# Side-chain swaps in a minibinder against a mobilization protein

The target is a mobilization protein from Gammaproteobacteria.

Target sequence: MTELERMLLDRLERIETAHRQQTAALEQQLQQQARSLNELQTACTSALASCGTLCSELQHEFETLRNGVDRSNRATTTALGSLSSSVNDLSKALDALHRAQR

Starting binder sequence: SSLERAIRDLQDAISDKEDEIDALKRFGRALRKLHRAASGNLGEEEDQQFDQVIRITENQLAQAKQQRADLKELLAMAEALA

The two are predicted to dock like this:
Amino acid sequence: MTELERMLLDRLERIETAHRQQTAALEQQLQQQARSLNELQTACTSALASCGTLCSELQHEFETLRNGVDRSNRATTTALGSLSSSVNDLSKALDALHRAQR
Amino acid sequence: SSLERAIRDLQDAISDKEDEIDALKRFGRALRKLHRAASGNLGEEEDQQFDQVIRITENQLAQAKQQRADLKELLAMAEALA
């Protein structure tokens, strides 16, 4: 295994672990944000009729955010998986080449 | 090649992460705009709820920026390996 491959595998493993932890935390944070926004919208609508347009805008931006996060997390998971597979295939090829050198 | 596929997937992930960062910024601006428009009509509890959601959003933005940096680092390393 080359020095670059070792460095990449080590960095990839740390980033994959961080990504899993951050994804789990992000889901919990999004749920908390959704609950808070629902409560805030209810209070604002009843007390501040002039804020109706702003509440609608906030909900739209939150849905855009939710969709963006979901797409981004899926794309990241795909990219990390593709890179892991590529490095693993390279390691297997190098190991096979090493064994063939007897 | 599988490495070329990984490089394309990393580029796509970076692009989607940039979109997430922009969405976080827009959500934060919309949230602050509503908070200001409601100012003077909110109780202390509602003000604290606004502050909490703003703080969570800022933390999400910082983490998304870190993820973007990590993905860019992986892309650079993958390109060097190619």

All structures and binding outcomes here are computed predictions, and none rests on an experiment.

## Step 1: F50W

Following F50W, the complex shows essentially unchanged predicted binding. F50, on the binder's second helix, rests against target L40, whereas tryptophan only grazes target L58. Elsewhere, the salt bridge from binder D19 to target R71 disappears. The larger aromatic ring seems tolerated but offers no advantage, so the starting design remains the baseline.

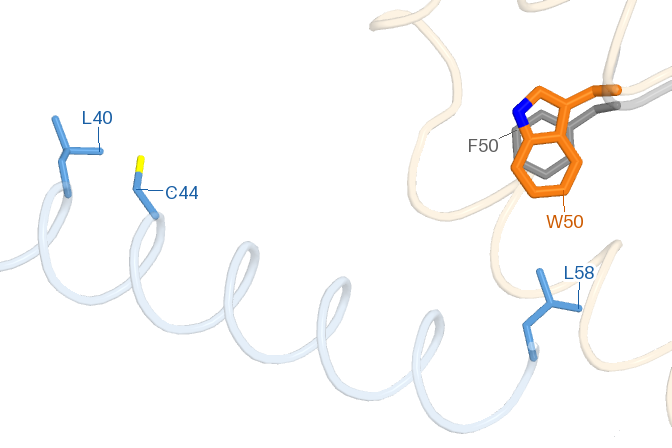
F50W beside target L40, C44 and L58, with the old side chain in gray, the new one in orange and target residues in blue. Here and below, any dashes link polar atoms that lie close in one sampled model; the text follows the consensus of the predictions, so the two can differ.

## Step 2: F50M

The predicted binding verdict on F50M is a severe worsening. Where phenylalanine lay against target L40, no contacts can be assigned to methionine, because the binder cannot be placed reliably. Since tryptophan is tolerated, the position may need a broad, rigid ring that a flexible hydrophobic chain cannot replace. F50 stays.

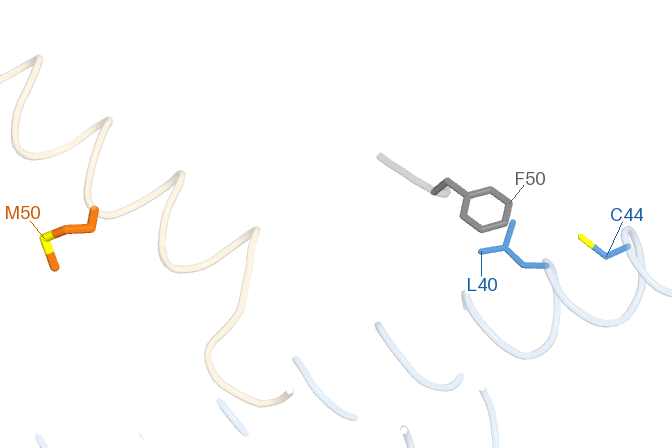
F50M laid onto the baseline's pose, with target L40 and C44.

## Step 3: A64T/A78M

If A64T/A78M is made, the binder is expected to bind the target better. Binder position 64 makes no consistent target contact as either residue. Near the end of the second helix, A78 scarcely reaches target L83, while the longer methionine settles against it. Binder L34 and F50 also gain packing with target C44, and binder Q60 with target Q29. In exchange, binder S2 and L3 lose their hydrogen bonds to target S86, and binder A6 leaves target L83.

Fuller hydrophobic cover of L83 is a plausible cause, although neither swap is tested alone here. Both enter the baseline.

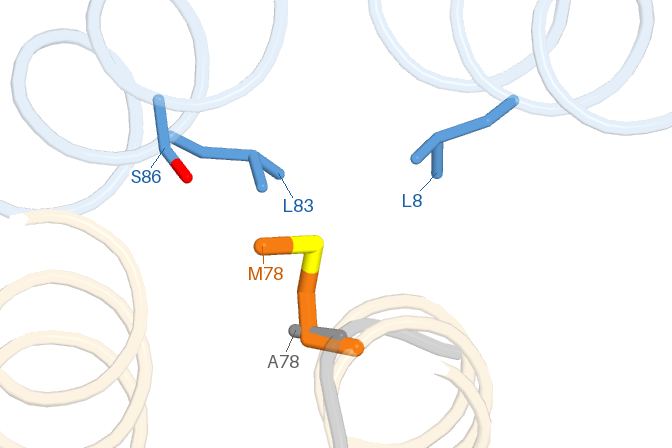
A78M with target L8, L83 and S86.

## Step 4: A6S

For the binder carrying A6S, predicted association is strongly disfavored relative to the baseline. A6, early in the first helix, fits against target S82, but the serine variant finds no dependable binding arrangement. A hydroxyl may be costly to bury in a spot that suits a methyl group. The swap is dropped.

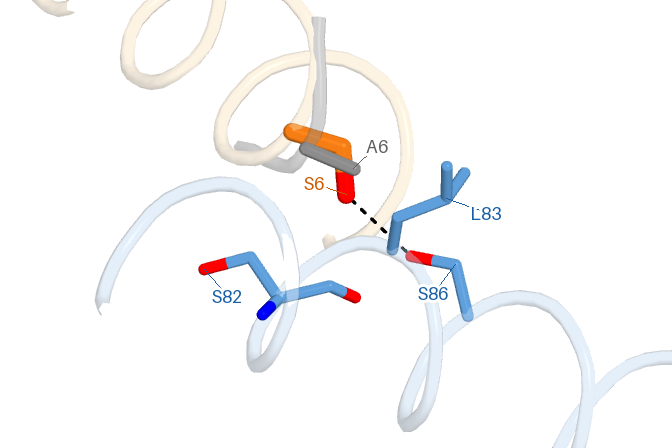
A6S with target S82, L83 and S86.

## Step 5: Q63H

What Q63H does is sharply reduce predicted binding. In the baseline, this second-helix glutamine only brushes target L26 and Q29, and histidine makes similarly faint contact with target Q22. Such marginal contacts do not explain so large a loss. The baseline keeps Q63.

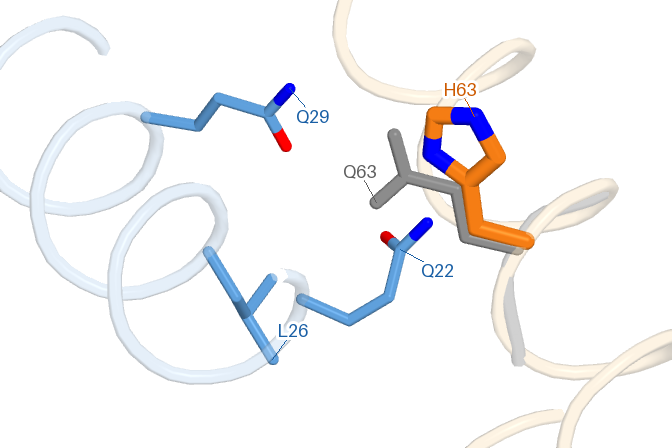
Q63H with target Q22, L26 and Q29.

## Step 6: D16A

Following D16A, the complex shows improved predicted binding. D16, midway along the binder's first helix, lies against target R71, S72 and A75 and forms a salt bridge with R71. Alanine retains only the packing on S72, while binder L74 gains contact with target R11.

A salt bridge does not always repay the cost of stripping water from its charges. That may be the case here, and alanine also favors a helix more than aspartate does. D16A joins the baseline.

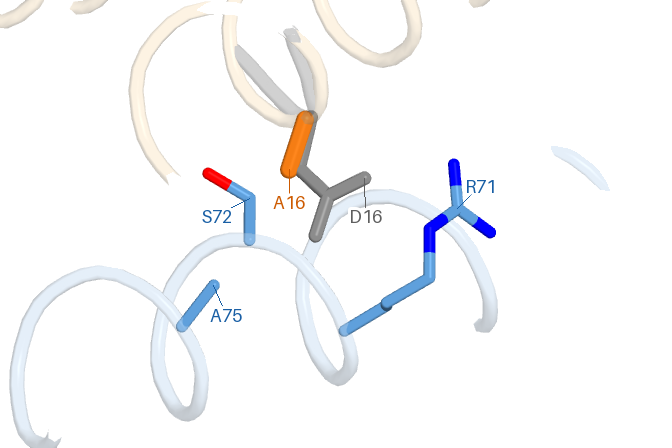
D16A with target R71, S72 and A75.

## Step 7: A6S

On the updated baseline, the verdict on A6S is worsened predicted binding. Serine exchanges alanine's packing against target S82 for hydrogen bonds to the S82 backbone and to target S86. Binder S2 loses its contact with S86, and binder M77 gains one with target R11. The new hydrogen bonds may merely replace those the hydroxyl would make with water, leaving the lost packing uncompensated. A6 is retained.

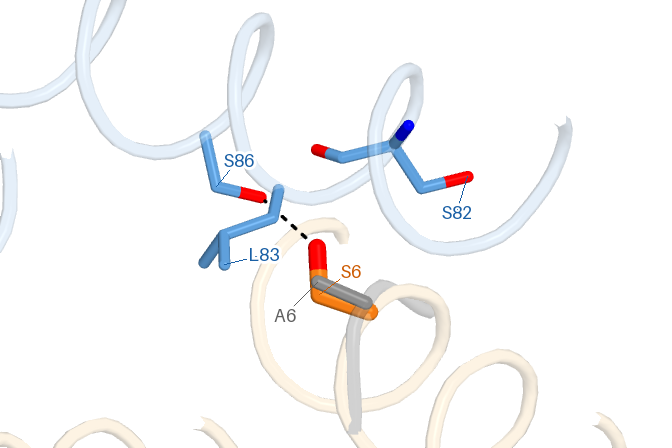
A6S beside target S82, L83 and S86.

## Step 8: Q63H/M78A

If Q63H/M78A is made, the binder is predicted to bind worse. Binder Q63 has no persistent partner in this baseline, and histidine only skims target Q22. Shortening binder M78 gives up packing against target L8 and L83 for a glancing touch on L83. Binder S2 and L3 recover their hydrogen bonds to target S86, and binder L81 reaches target L8. However, binder L42 leaves target C44, and the salt bridge from binder D70 to target R11 breaks.

Q63H has already been harmful alone, so the loss cannot be assigned simply to the missing methionine. Neither swap is kept.

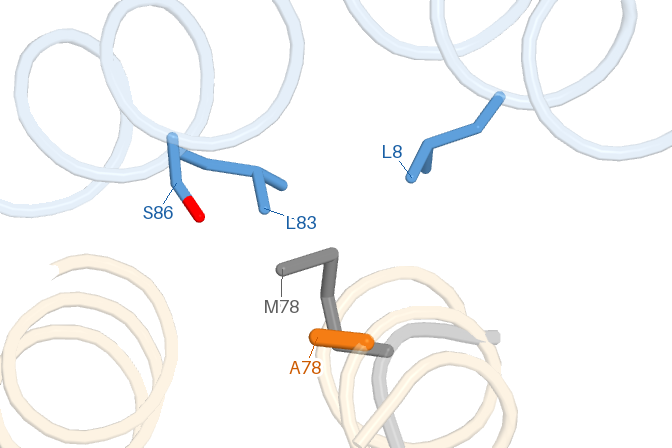
M78A with target L8, L83 and S86.

## Step 9: K17I/M78V

For the binder carrying K17I/M78V, modelled association is far less favorable than for the baseline. K17 on the first helix donates a hydrogen bond to target S72. Isoleucine has no side-chain donor and makes only slight contact with target S72 and T76. Valine at binder position 78 holds target L83 but lets go of L8.

Hydrogen bonds from binder S2 and L3 to target S86 return, while binder Q67 loses its bond to target Q22, and binder L42 and L74 part from target C44 and R11, respectively. This step alone cannot apportion the damage, and the baseline stands.

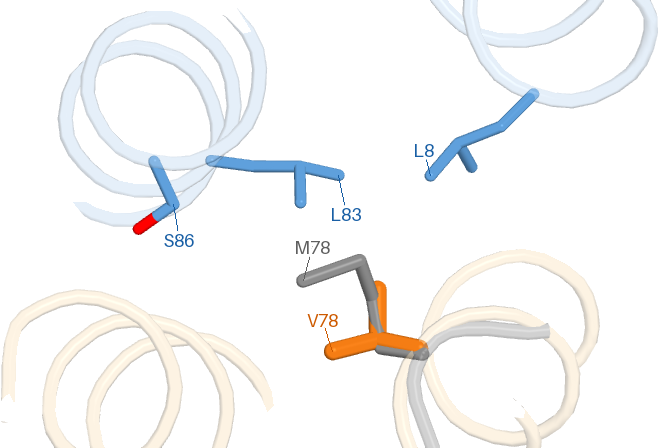
M78V with target L8, L83 and S86.

## Step 10: V53Q

What V53Q does is greatly boost predicted binding. V53, on the second helix, hardly reaches target Q33 and S36. Glutamine hydrogen-bonds to both and also lies along Q33. Binder T57 gives up its own bond to Q33, and packing against target Q22 passes from binder Q67 to Q63.

The likely reason is a match of both reach and polarity: a short hydrocarbon facing an amide and a hydroxyl becomes a longer side chain that can donate and accept hydrogen bonds. V53Q is carried forward.

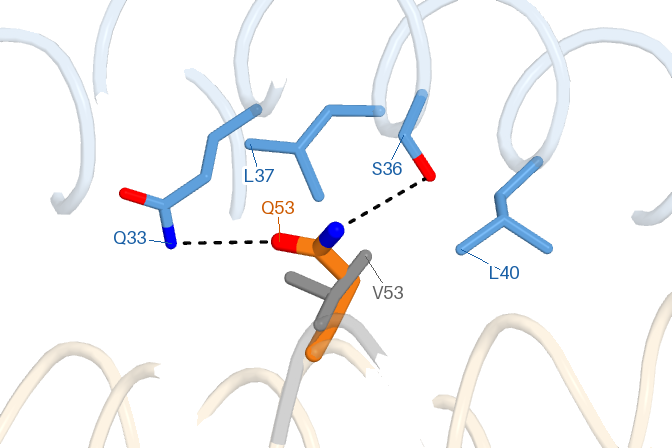
V53Q with target Q33, S36, L37 and L40.

## Step 11: A6S

Following A6S on the baseline that now includes Q53, the complex shows badly impaired predicted binding. Alanine again sits against target S82, and the serine variant has no trustworthy placement from which to read contacts. Serine has now lost ground in three backgrounds, suggesting that the preference for alanine belongs to the position itself. The baseline is unchanged.

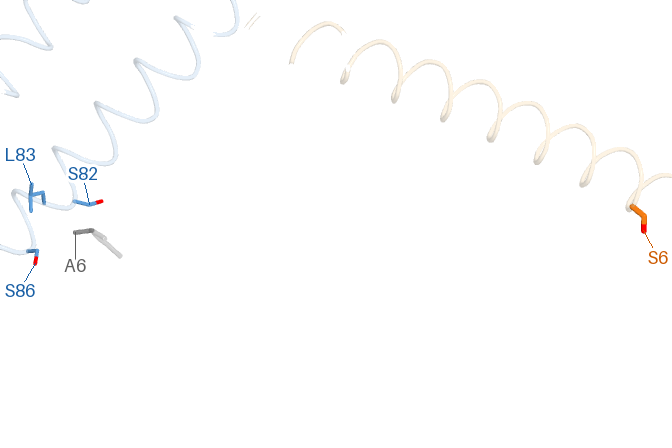
A6S laid onto the baseline's pose, with target S82, L83 and S86.

## Step 12: L34K

The computed verdict on L34K is much weaker binding. Late in the first helix, L34 nests among target C44, C51, L54 and C55. Lysine keeps C44 and L54 and reaches target L58, but abandons C51 and C55. On the second helix, binder E46 loses target L40, and binder I56 and Q60 lose their packing on target Q29. This patch of cysteines and leucines probably offers a charged amine nothing in return for burial. L34 stays.

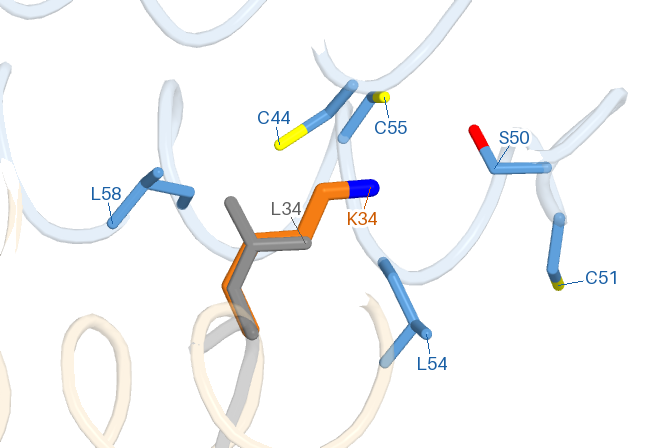
L34K with target C44, S50, C51, L54, C55 and L58.

## Step 13: A13L/A30L

If A13L/A30L is made, the binder is expected to bind far worse. Both first-helix positions acquire neighbors: residue 13 adds target T76 to A75, and residue 30 adds target E57 to L58 and E61. Binder A6, D9 and A16 also gain contacts, but binder L10, E20 and F27 lose their packing against target A79, S72 and L65, respectively.

One or both leucines may act as a wedge, shifting a closely fitted helix off its established partners. The pair is discarded.

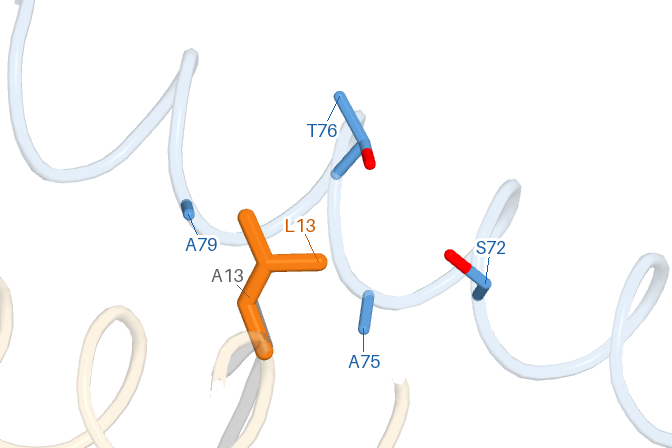
A13L with target S72, A75, T76 and A79.

## Step 14: A13R

For the binder carrying A13R, predicted association is heavily disfavored relative to the baseline. Alanine sits directly against target A75, whereas the arginine variant yields no credible docked structure. Together with the previous step, this suggests little room for a large side chain, though the charge may also matter. A13 is retained.

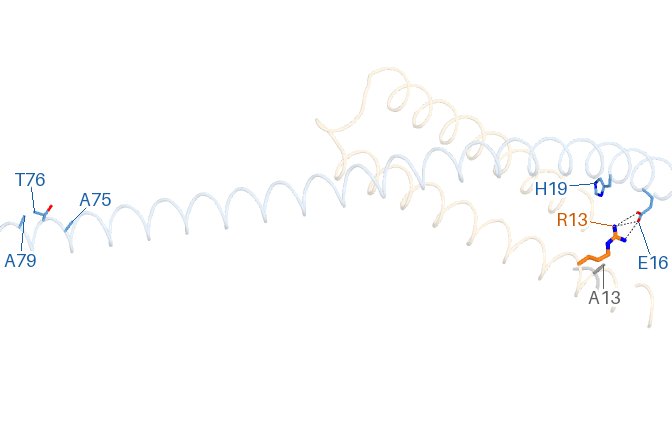
A13R with target E16, H19, A75, T76 and A79.

## Step 15: Q53Y

The effect of Q53Y is a steep fall in predicted binding. Glutamine's hydrogen bonds to target Q33 and S36 vanish, and tyrosine finds no lasting partner. Binder F27, L34 and N41 also separate from target L37, C44 and L48, respectively. Tyrosine can form hydrogen bonds, but its rigid ring presumably cannot put the hydroxyl where the flexible amide sat. Q53 remains in the baseline.

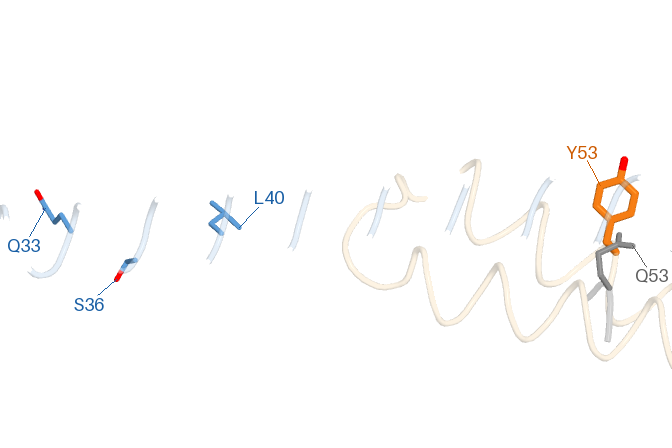
Q53Y with target Q33, S36 and L40.

## Step 16: N41S/Q63H

Following N41S/Q63H, the complex shows greatly impaired modelled binding. In the binder's loop, serine preserves asparagine's contact with target L48. Histidine loses the packing that binder Q63 now makes against target Q22, and the hydrogen bond from binder Q60 to target Q29 also goes. Every variant containing H63 has fared poorly, making it the likelier cause, but N41S is untested alone. Neither is adopted.

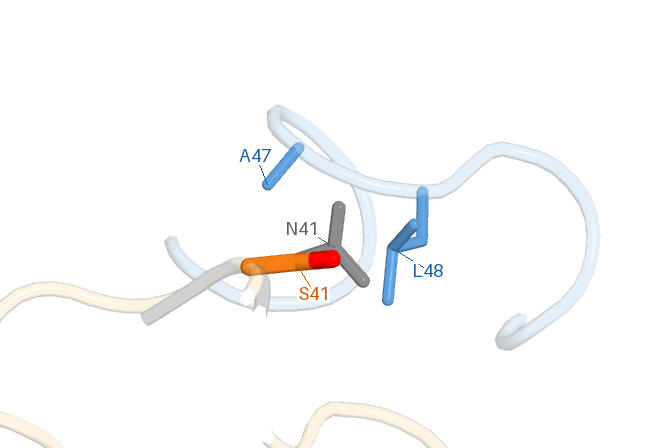
N41S with target A47 and L48.

## Step 17: I56T

The verdict on I56T is a large drop in predicted binding. I56 on the second helix spans target Q29 and Q33. Threonine touches only Q33, and binder Q60 also stops packing against Q29. Although these target glutamines have polar tips, their stems are hydrocarbon, and isoleucine probably covers them better than the smaller, polar threonine. I56 stays.

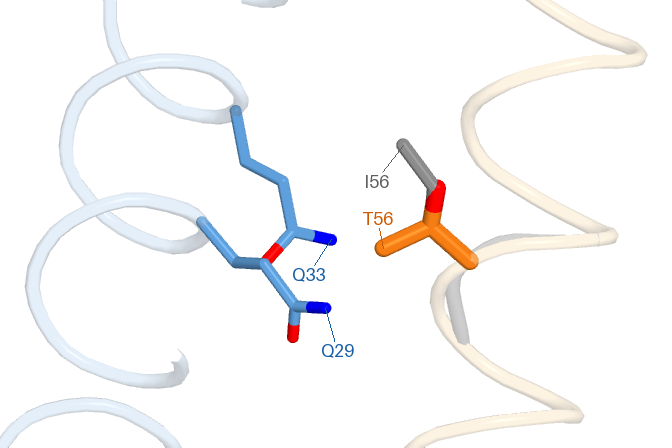
I56T with target Q29 and Q33.

## Step 18: L31W/I56H

If L31W/I56H is made, the binder is predicted to bind much worse. In the baseline, binder L31 meets target L58, and binder I56 lies across target Q29 and Q33. With both replaced, the binder's position becomes too uncertain to interpret. Either ring could disturb a fit suited to an aliphatic side chain, and their effects cannot be separated. Both swaps are dropped.

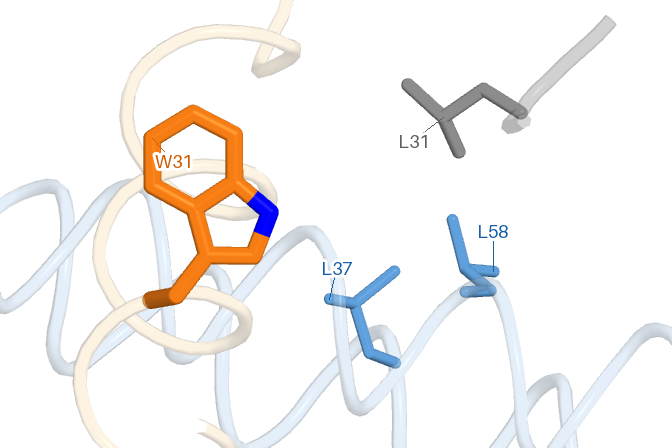
L31W laid onto the baseline's pose, with target L37 and L58.

## Step 19: M78V

For the binder carrying M78V, predicted association is about on par with the baseline. Methionine here contacts target L83, and valine contacts both L83 and L8. Binder S2 gains a backbone hydrogen bond to target S86, and binder A6 regains target L83. Either hydrophobic residue appears sufficient to cover L83. This points to K17I as the likelier liability in step 9, although the background differs. With no clear gain, M78 stays.

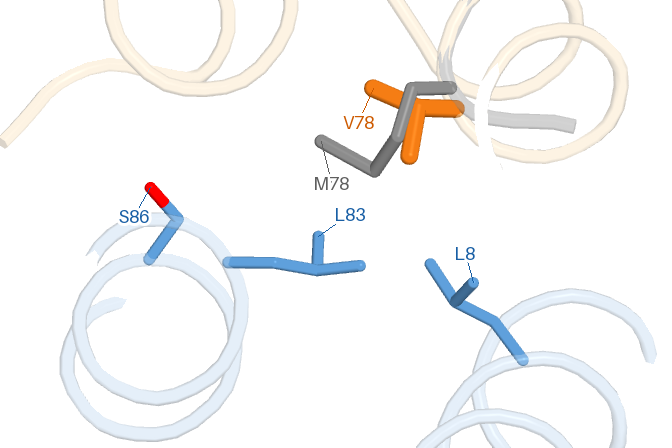
M78V beside target L8, L83 and S86.

## The resulting design

The best design is the baseline established in step 10. It carries D16A/V53Q/A64T/A78M, has a confidently modelled interface, and is predicted to bind far better than the starting binder.

Final binder sequence: SSLERAIRDLQDAISAKEDEIDALKRFGRALRKLHRAASGNLGEEEDQQFDQQIRITENQLAQTKQQRADLKELLAMMEALA

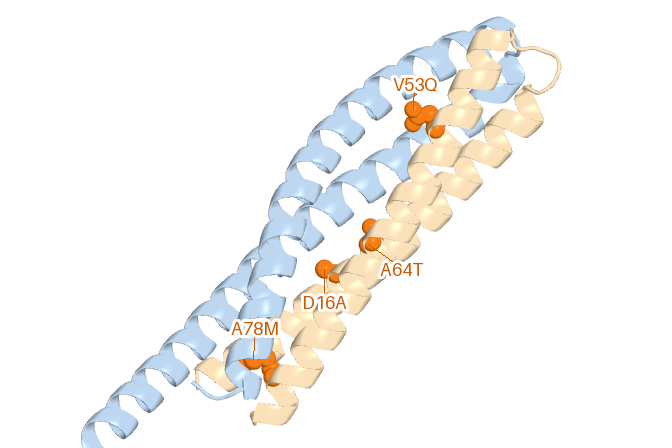
The whole final complex, with the target in pale blue, the binder in pale orange and the side chains changed by D16A/V53Q/A64T/A78M as orange spheres.

## What this target wants from a binder

The predictions favor hydrophobic side chains where the target displays leucines and cysteines. Binder F27, L31 and L34 cover the target stretch from C51 to L65, and binder F50 meets target L40 and C44. Position 50 accepts phenylalanine or tryptophan. Near the binder's C-terminus, L74, M77, M78 and L81 together engage target L4, M7, L8, I15 and L83, with valine serving about as well as methionine at 78.

Opposite the target's glutamine-rich stretch, they favor flexible amides. The clearest case is binder Q53, which bonds to target Q33 and S36. Binder Q60, Q63 and Q67 continue that surface, with I56 supplying nonpolar packing. The final model also retains hydrogen bonds from binder K17 and E20 to target S72, and salt bridges from binder R26 to target E61 and from binder D70 and E73 to target R11.

Along the binder's first helix, they favor alanine at 6, 13 and 16, even at the price of a salt bridge at 16. They argue against serine at 6, arginine at 13, lysine at 34, methionine at 50, tyrosine at 53, threonine at 56 and histidine at 63. Added bulk at 30 and 31 and isoleucine at 17 are also suspect, though each appears only alongside another swap.